# Side-chain substitutions in a minibinder against a Bacillales PDZ domain-containing protein

This site on a PDZ domain-containing protein from Bacillales mixes aromatic and aliphatic side chains with acidic and basic ones. A binder has to cover the nonpolar surface while leaving the charged groups either solvated or suitably paired.

Target sequence: MNNSKKSVMRQIVVDAPLEKVWDALTKPEHLNRWYTKNAEIDFRIGGRGYMNHGWGATTEGIFTEIDPMKFFILQNVDGDFTTITSLQKVEHGIQVTIEYKASFIGEMELSDIENMLFGTGQFLQNLKSVYETGIDHRANYWKAWIGIIHTTDHAIEGTKVVEVREGSAAAIAGIVENDIVVGIDGVAIWDHASFERAVNEKAPDSTAILTIRRNKEKLQVGCRVEAYPVTY

Starting minibinder, 87 residues: SEEDRERFEEIIEFLKVLRRRVRAFPFVGNPIILILKFMREAAGLLDEENRERMEELIDEFENKVDNGDEDMQDALDEALEFLESLR

Here is the predicted structure of the unmutated complex.
């Protein structure tokens, strides 16, 4: 087991004043612009943080450390998961880092780590978009899926199917475990994130033409695109 | 069998972890797929009467997921409570 994998992180640089970025991460009315549908924040050590993303997806925790304009730490109510948010001035803005720490991260499959980190990256990209341009892209970032779990294949440069949801568009299209997706509608796919982005550019109920590698053969498969089960 | 009982217990613990992930993170695609897979595996380990009830709970959960229904969290809780009652 690689114990160095008990923590994962994503970063982005936001070209905005430090105080504004701090407010974006710590104040409910600002969180609602890019991240939450509803938030309740008692921003003090020992205070409660509650974030509701809609449809019952909620995070609740206690702030255990706060260093104004530098970092804060939220520990979830179950005590098994810690989120560290930190800010650092860099040449063209503020580097925002979100780090997750939990013992169970070391036990997660790579596909699940990639899924979690892609999602975090998309929200950070939305933070950047809202505070640099005013545009909230949440509805477009999780618009569509085809019902697979997948992980980057570095040897072929694509994304390898790990699991197919029974009854999904992917299952109906005949996509199977170990298929490696290398293209969608003629656009190259080289990793987990490029696949997620490309699928989310498709309208629900449309058809995507996937280029896959199966048994050293390259195939094209028509696959219906489904609406993602949650709207952010 | 004893092996089935051990797997059943293991599945319940996996589902509890997945429930925490769905509640802690808005990134629900992978957890939903895994929840459905494990719920179906657990149903396969049950006698006919309990299997039929579990399949009803799975259908309710999946229907709510497919309709974007916020009550899918309650359906997940109900399914897990049923499995817990059979430990």
């Amino acid at each position: 087991m690689n114990n160095s994998k008990k923590s994962v992180m994503r970063q982005i640089v936001v070209d905005a004043p430090l105080e504004k970025v701090w407010d974006a991460l710590t104040k409910p009315e600002h969180l609602n612009r890019w991240y939450t549908k509803n938030a309740e924040i008692d921003f003090r050590i020992g205070g409660r943080g509650y974030m509701n993303h809609g449809w019952g997806a909620t995070t609740e925790g206690i702030f255990t450390e706060i260093d104004p304009m530098k970092f804060f730490i939220l520990q979830n109510v179950d005590g098994d998961f810690t989120t560290i948010t930190s800010l650092q001035k860099v040449e063209h803005g503020i580097q925002v880092t979100i780090e997750y720490k939990a013992s169970f991260i070391g036990e997660m499959e790579l596909s699940d780590i990639e899924n979690m980190l892609f999602g975090t990256g998309q929200f950070l990209q939305n933070l950047k978009s809202v505070y640099e341009t005013g545009i909230d892209h949440r509805a477009n970032y999780w618009k569509a899926w085809i019902g697979i779990i997948h992980t980057t294949d570095h040897a072929i440069e694509g994304t390898k199917v790990v699991e197919v949801r029974e009854g999904s568009a992917a299952a109906i299209a005949g996509i199977v475990e170990n298929d490696i997706v290398v293209g969608i509608d003629g656009v190259a796919i080289w990793d987990h994130a490029s696949f997620e982005r490309a699928v989310n550019e498709k309208a629900p109920d449309s058809t995507a033409i996937l280029t896959i590698r199966r048994n050293k053969e390259k195939l094209q498969v028509g696959c219906r695109v489904e609406a993602y089960p949650v709207t952010y | 069998s004893e092996e089935d009982r051990e797997r059943f217990e293991e599945i319940i613990e996996f589902l509890k972890v997945l429930r925490r992930r769905v509640r802690a993170f808005p990134f629900v695609g992978n957890p939903i797929i895994l929840i459905l897979k494990f719920m179906r595996e657990a149903a396969g380990l049950l006698d006919e009467e309990n299997r039929e009830r579990m399949e009803e709970l799975i259908d309710e959960f999946e229907n709510k997921v497919d309709n974007g229904d916020e009550d899918m969290q309650d359906a997940l809780d109900e399914a897990l409570e049923f499995l817990e009652s059979l430990r």

All structures and binding effects here are computed from modelled interfaces, not measured. Each step makes substitutions in the baseline, the best binder so far, and is compared with it.

## Step 1: V17F/M72W

Computed binding goes down sharply with V17F/M72W. In the baseline, binder V17 on helix 1 has no steady target contact, and M72 on helix 4 rests against target W55. The variant cannot be placed reliably on the target, so there are no new contacts to explain the loss. Neither substitution is kept.

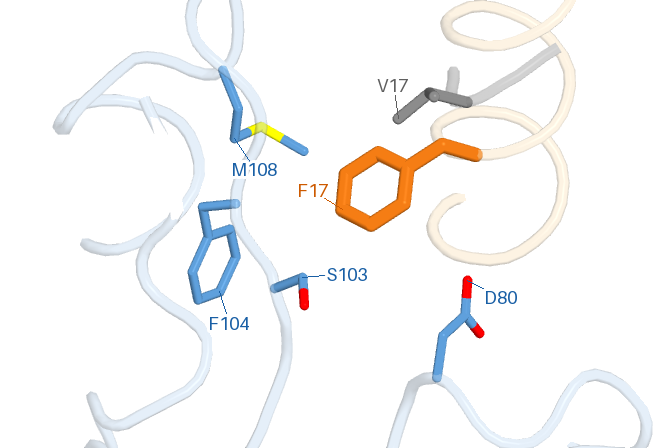
V17F near target D80, S103, F104 and M108, with the old side chain gray, the new one orange and target residues blue. Only one of the repeated predictions is pictured each time, with dashes for its possible hydrogen bonds; only those that persist from model to model count as bonds in the text.

## Step 2: V17F

V17F alone is predicted to be strongly deleterious. Again no dependable binding mode emerges, so exchanging this small side chain for a ring is enough to unsettle the modelled complex without M72W. The starting design remains the baseline.

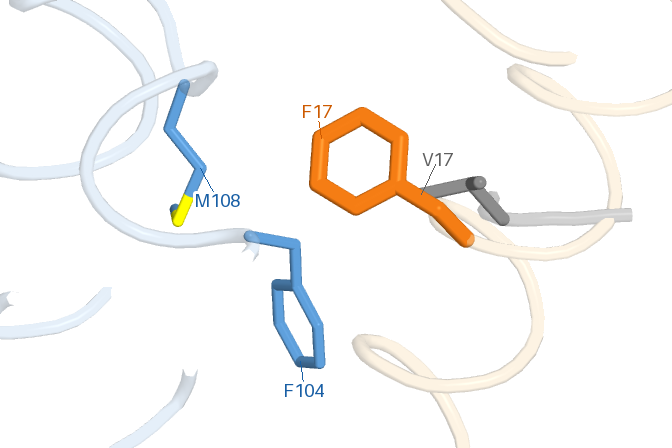
V17F beside target F104 and M108.

## Step 3: R40Y

R40Y is expected to hurt binding. Binder R40 on helix 2 forms a salt bridge with target E166, whereas tyrosine finds no steady partner. The lost charge pair is a likely cause, though the backbone hydrogen bond from binder P26 to target Y232 also disappears. Arginine stays.

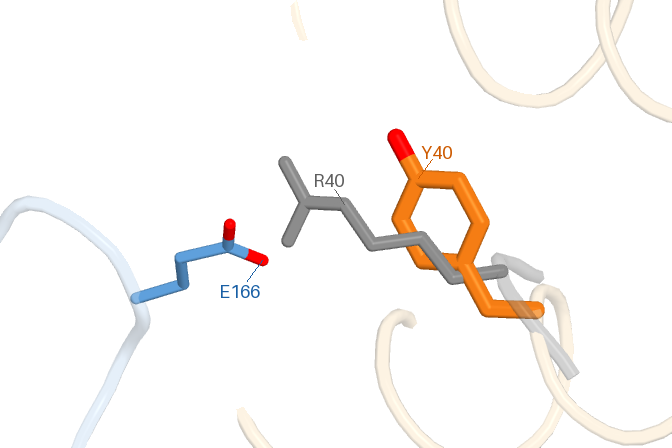
R40Y beside target E166.

## Step 4: V17F/G29W

V17F/G29W is predicted to boost binding and becomes the baseline. On helix 2, binder G29 offers only a backbone hydrogen bond to target Y228, while W29 lies against target W145, R165, Y228 and P229. Binder F17 now meets target F104 and E107.

Since V17F alone fares poorly, G29W makes the difference in this background. Its broad indole plausibly anchors the binder among the target's rings and flat guanidinium group.

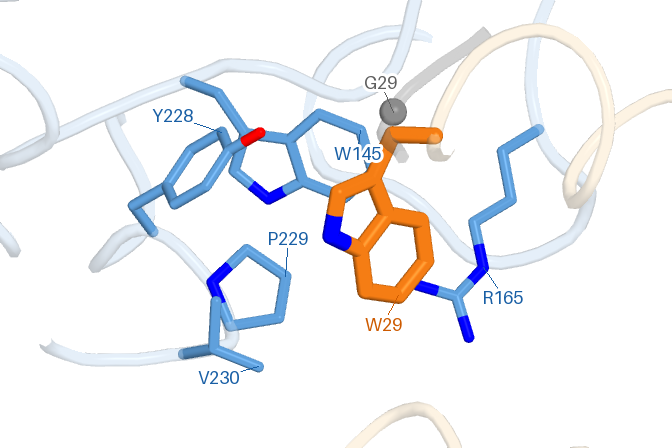
G29W among target W145, R165, Y228, P229 and V230.

## Step 5: F25M

With F25M, computed binding goes down. Binder F25, in the loop between helices 1 and 2, sits against target F81, Y100 and M116. Methionine keeps F81 and M116 and reaches target F104 and M108, but loses Y100. A flexible chain may fill this aromatic pocket less well than a rigid ring. F25 is retained.

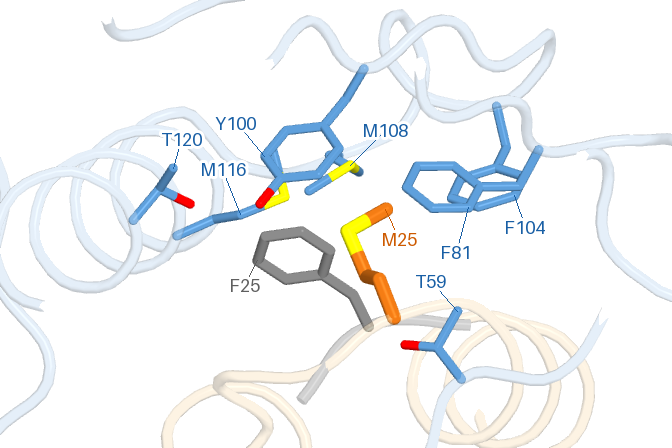
F25M with target residues including F81, Y100, F104, M108 and M116.

## Step 6: F25M/W29F

F25M/W29F is predicted to diminish binding greatly and is dropped. Binder M25 again lacks target Y100, while F29 holds target W145 and P229 but gives up R165 and Y228. Binder F17 loses its packing, and R21 its salt bridge to target D112. The decline exceeds that of F25M alone, suggesting that position 29 benefits from the larger indole.

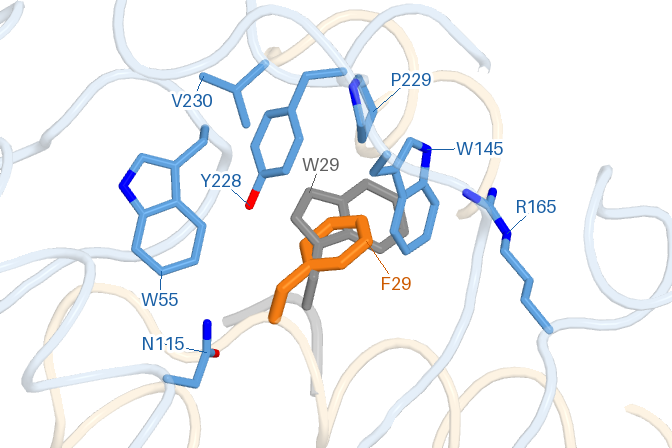
W29F with target residues including W145, R165, Y228 and P229.

## Step 7: R21Y/D69T

The R21Y/D69T pair is predicted to be deleterious. On binder helix 1, Y21 trades arginine's salt bridge with target D112 for packing against target M108 and D112, plus hydrogen bonds to N115 and the D112 backbone. Binder loop residue 69 only grazes target G56 in either form. The new contacts may not repay the lost charge pair, but the substitutions are not tested separately. Neither is kept.

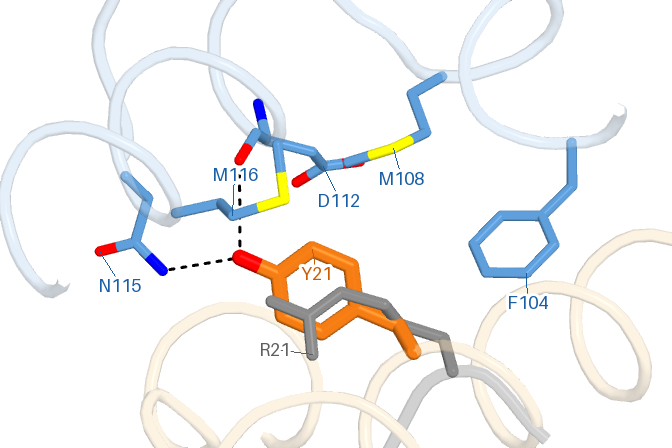
R21Y near target F104, M108, D112, N115 and M116.

## Step 8: F25M/L34R

F25M/L34R is expected to hurt, leaving the baseline unchanged. Binder M25 shifts its contacts as in step 5. On helix 2, R34 preserves leucine's contact with target I149 and adds packing against target E109, without a salt bridge. Arginine does not rescue F25M, and its own effect is unclear.

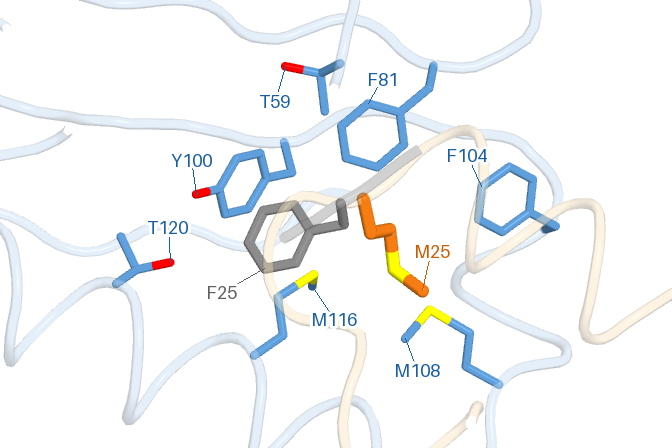
F25M amid target residues including F81, Y100, F104, M108 and M116.

## Step 9: F25E

Computed binding goes down steeply with F25E, which is discarded. Binder E25 touches only target M116, losing F81 and Y100. Glutamate probably costs more than methionine because it both removes the ring and puts a charge in nonpolar surroundings.

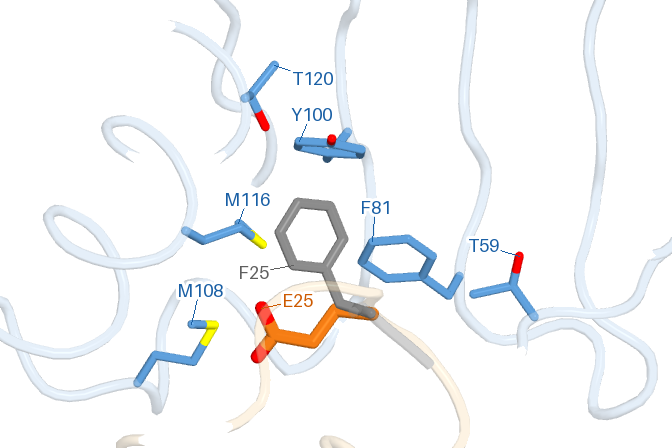
F25E with target residues including F81, Y100 and M116.

## Step 10: K16E/M72W

K16E/M72W is predicted to be beneficial, and both substitutions carry forward. Binder position 16 on helix 1 has no lasting target contact before or after. In this baseline M72 touches target G56, whereas W72 also packs against target W55 and hydrogen-bonds to its backbone.

Binder V65 and E70 gather against W55 too, and binder R23 gains a salt bridge to target D78 while R40 loses its bridge to target E166. Better coverage of W55 is a plausible explanation, although K16E may also contribute.

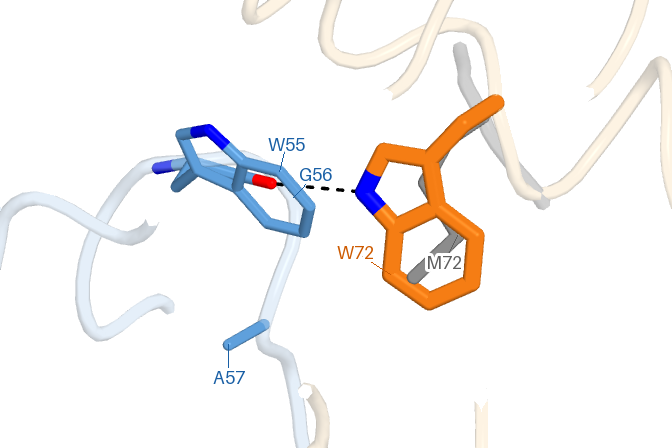
M72W beside target W55, G56 and A57.

## Step 11: P26R/L34F

P26R/L34F is expected to hurt binding severely and is not kept. In the baseline, binder loop residue P26 leans on target H53, and L34 on target I149. The variant has no trustworthy placement. Removing proline could loosen the loop, and phenylalanine could crowd I149, but neither cause is established.

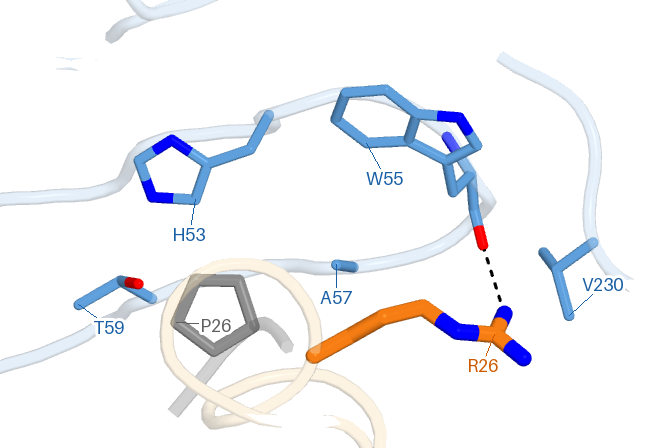
P26R near target H53, W55, A57, T59 and V230.

## Step 12: F25M

On the current baseline, F25M is again predicted to diminish binding. This time methionine keeps the same target partners as phenylalanine: F81, Y100 and M116. Nearby binder F27, however, loses its backbone hydrogen bond to target N115 and its packing with W142 and Y232. The F25 ring, which stays, may help to position the whole loop.

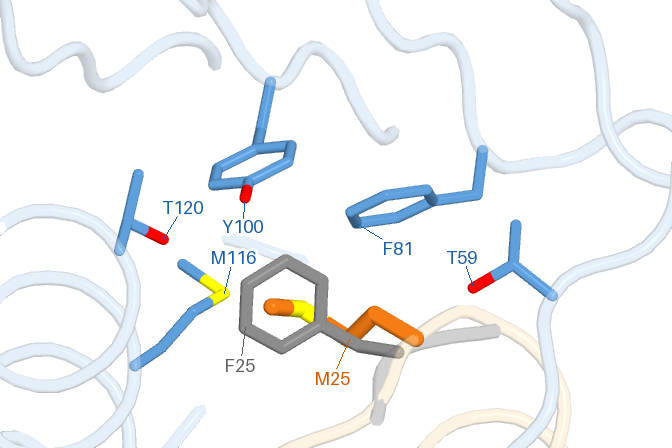
F25M among target T59, F81, Y100, M116 and T120.

## Step 13: F14L

Computed binding goes up with F14L, which joins the baseline. Binder F14 on helix 1 has no consistent target contact, but leucine reaches target I105. Along the same helix, F17 gains target S103 and I105, and L18 gains target M108. The smaller side chain may let the helix settle more closely onto this largely nonpolar patch.

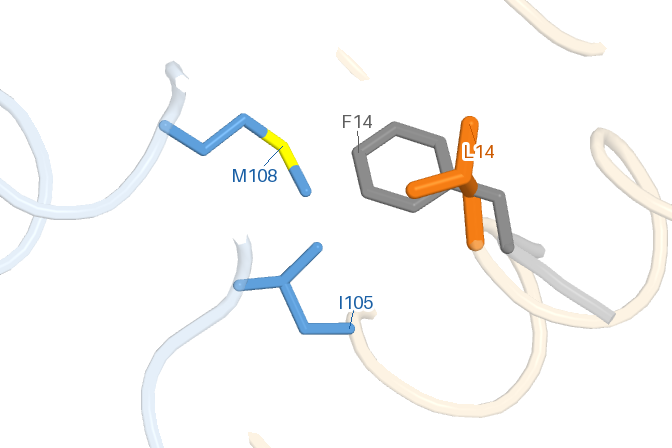
F14L beside target I105 and M108.

## Step 14: K37L/E70D

K37L/E70D is predicted to be highly deleterious and is set aside. In the baseline, binder K37 on helix 2 forms a salt bridge with target E163. Binder E70 on helix 4 lies against target W55 and G56 and hydrogen-bonds to the W55 backbone. Leucine removes the charge and aspartate shortens the reach, but with no reliable model of the complex, either could be responsible.

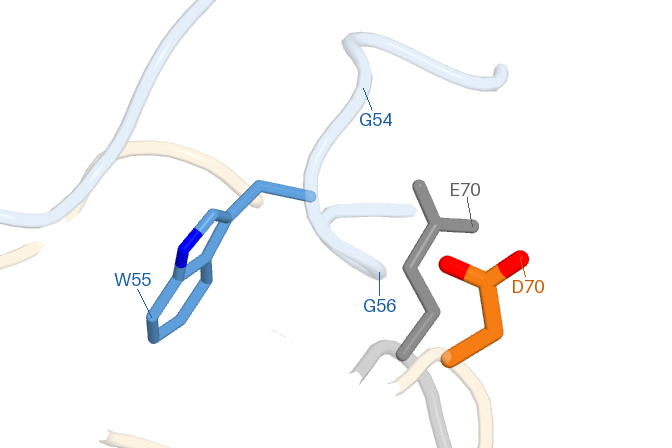
E70D near target G54, W55 and G56, with the variant overlaid on the earlier design's pose.

## Step 15: K37Y/G68M

With K37Y/G68M, computed binding goes far down, and the baseline stands. Tyrosine cannot reproduce the salt bridge to target E163, and methionine adds bulk at binder loop residue G68, which only brushes target W55. The variant's position on the target is uncertain. Losing K37 is common to this step and the previous one, which hints that the charge matters without isolating it.

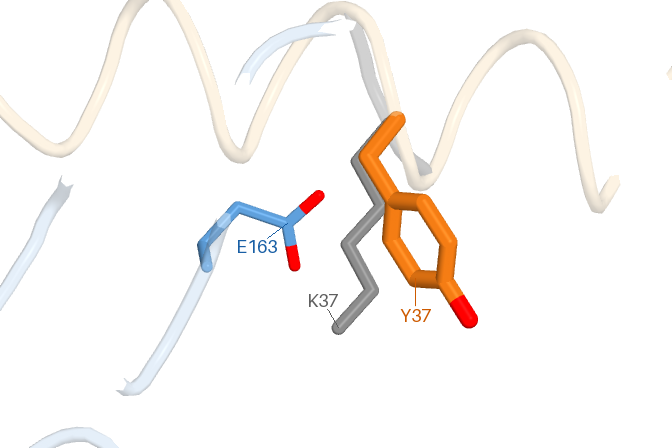
K37Y near target E163, with the variant overlaid on the earlier design's pose.

## Step 16: F17V/V28P

F17V/V28P is expected to hurt and is not adopted. Binder F17 spans target S103, F104, I105 and M108, while valine reaches only I105. On helix 2, P28 keeps valine's contacts with target W55 and A57, but adjacent binder F27 loses its hydrogen bond to target N115 and its packing with M116 and T120. Reduced coverage and a backbone constrained by proline may both contribute.

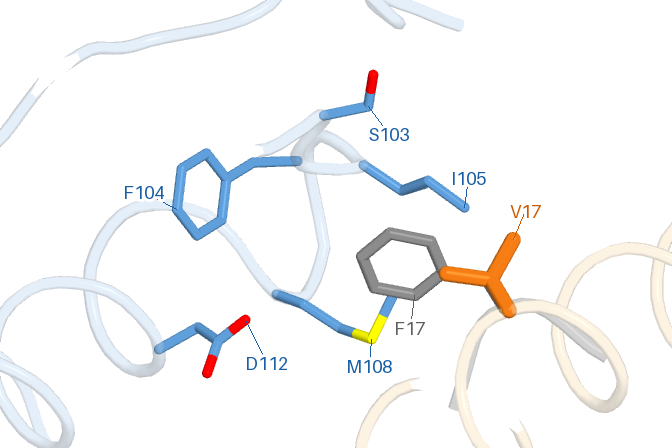
F17V near target S103, F104, I105, M108 and D112.

## The design with F14L/K16E/V17F/G29W/M72W

The baseline from step 13 is the best design overall, with a confidently modelled interface and predicted binding far better than that of the start.

Final sequence: SEEDRERFEEIIELLEFLRRRVRAFPFVWNPIILILKFMREAAGLLDEENRERMEELIDEFENKVDNGDEDWQDALDEALEFLESLR

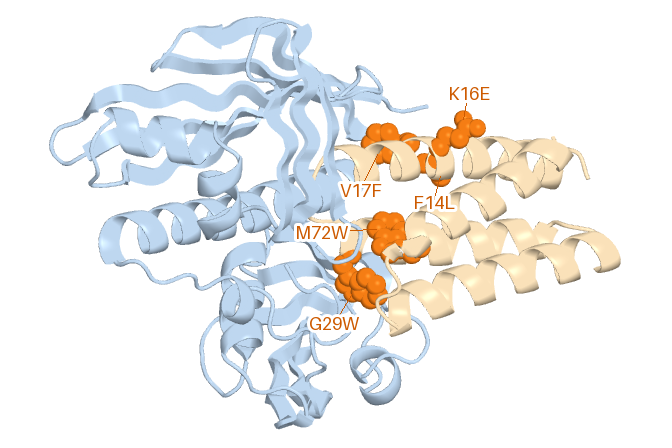
The final complex, with the target pale blue, the binder pale orange and side chains that differ from the start as orange spheres.

## What this target wants from a binder

The predictions favor a nonpolar core built around binder F25, against target F81 and M116, and binder W29, against target W145, R165, Y228 and P229. Between them, binder F27 packs extensively, though it is never substituted. On helix 1, they favor leucine at 14 and, once W29 is present, phenylalanine at 17 to cover target F104, I105 and M108. Tryptophan at 72, favored together with K16E, covers target W55.

Around this core, the favored design pairs binder R20, R21 and K37 with target D80, D112 and E163, and binder E62 and D66 with target R165.

The predictions argue against methionine or glutamate at binder position 25, a smaller ring at 29, F17 alongside G29, and tyrosine at 40. Replacing binder R21, P26 or K37 also looks risky, although that evidence comes only from paired substitutions.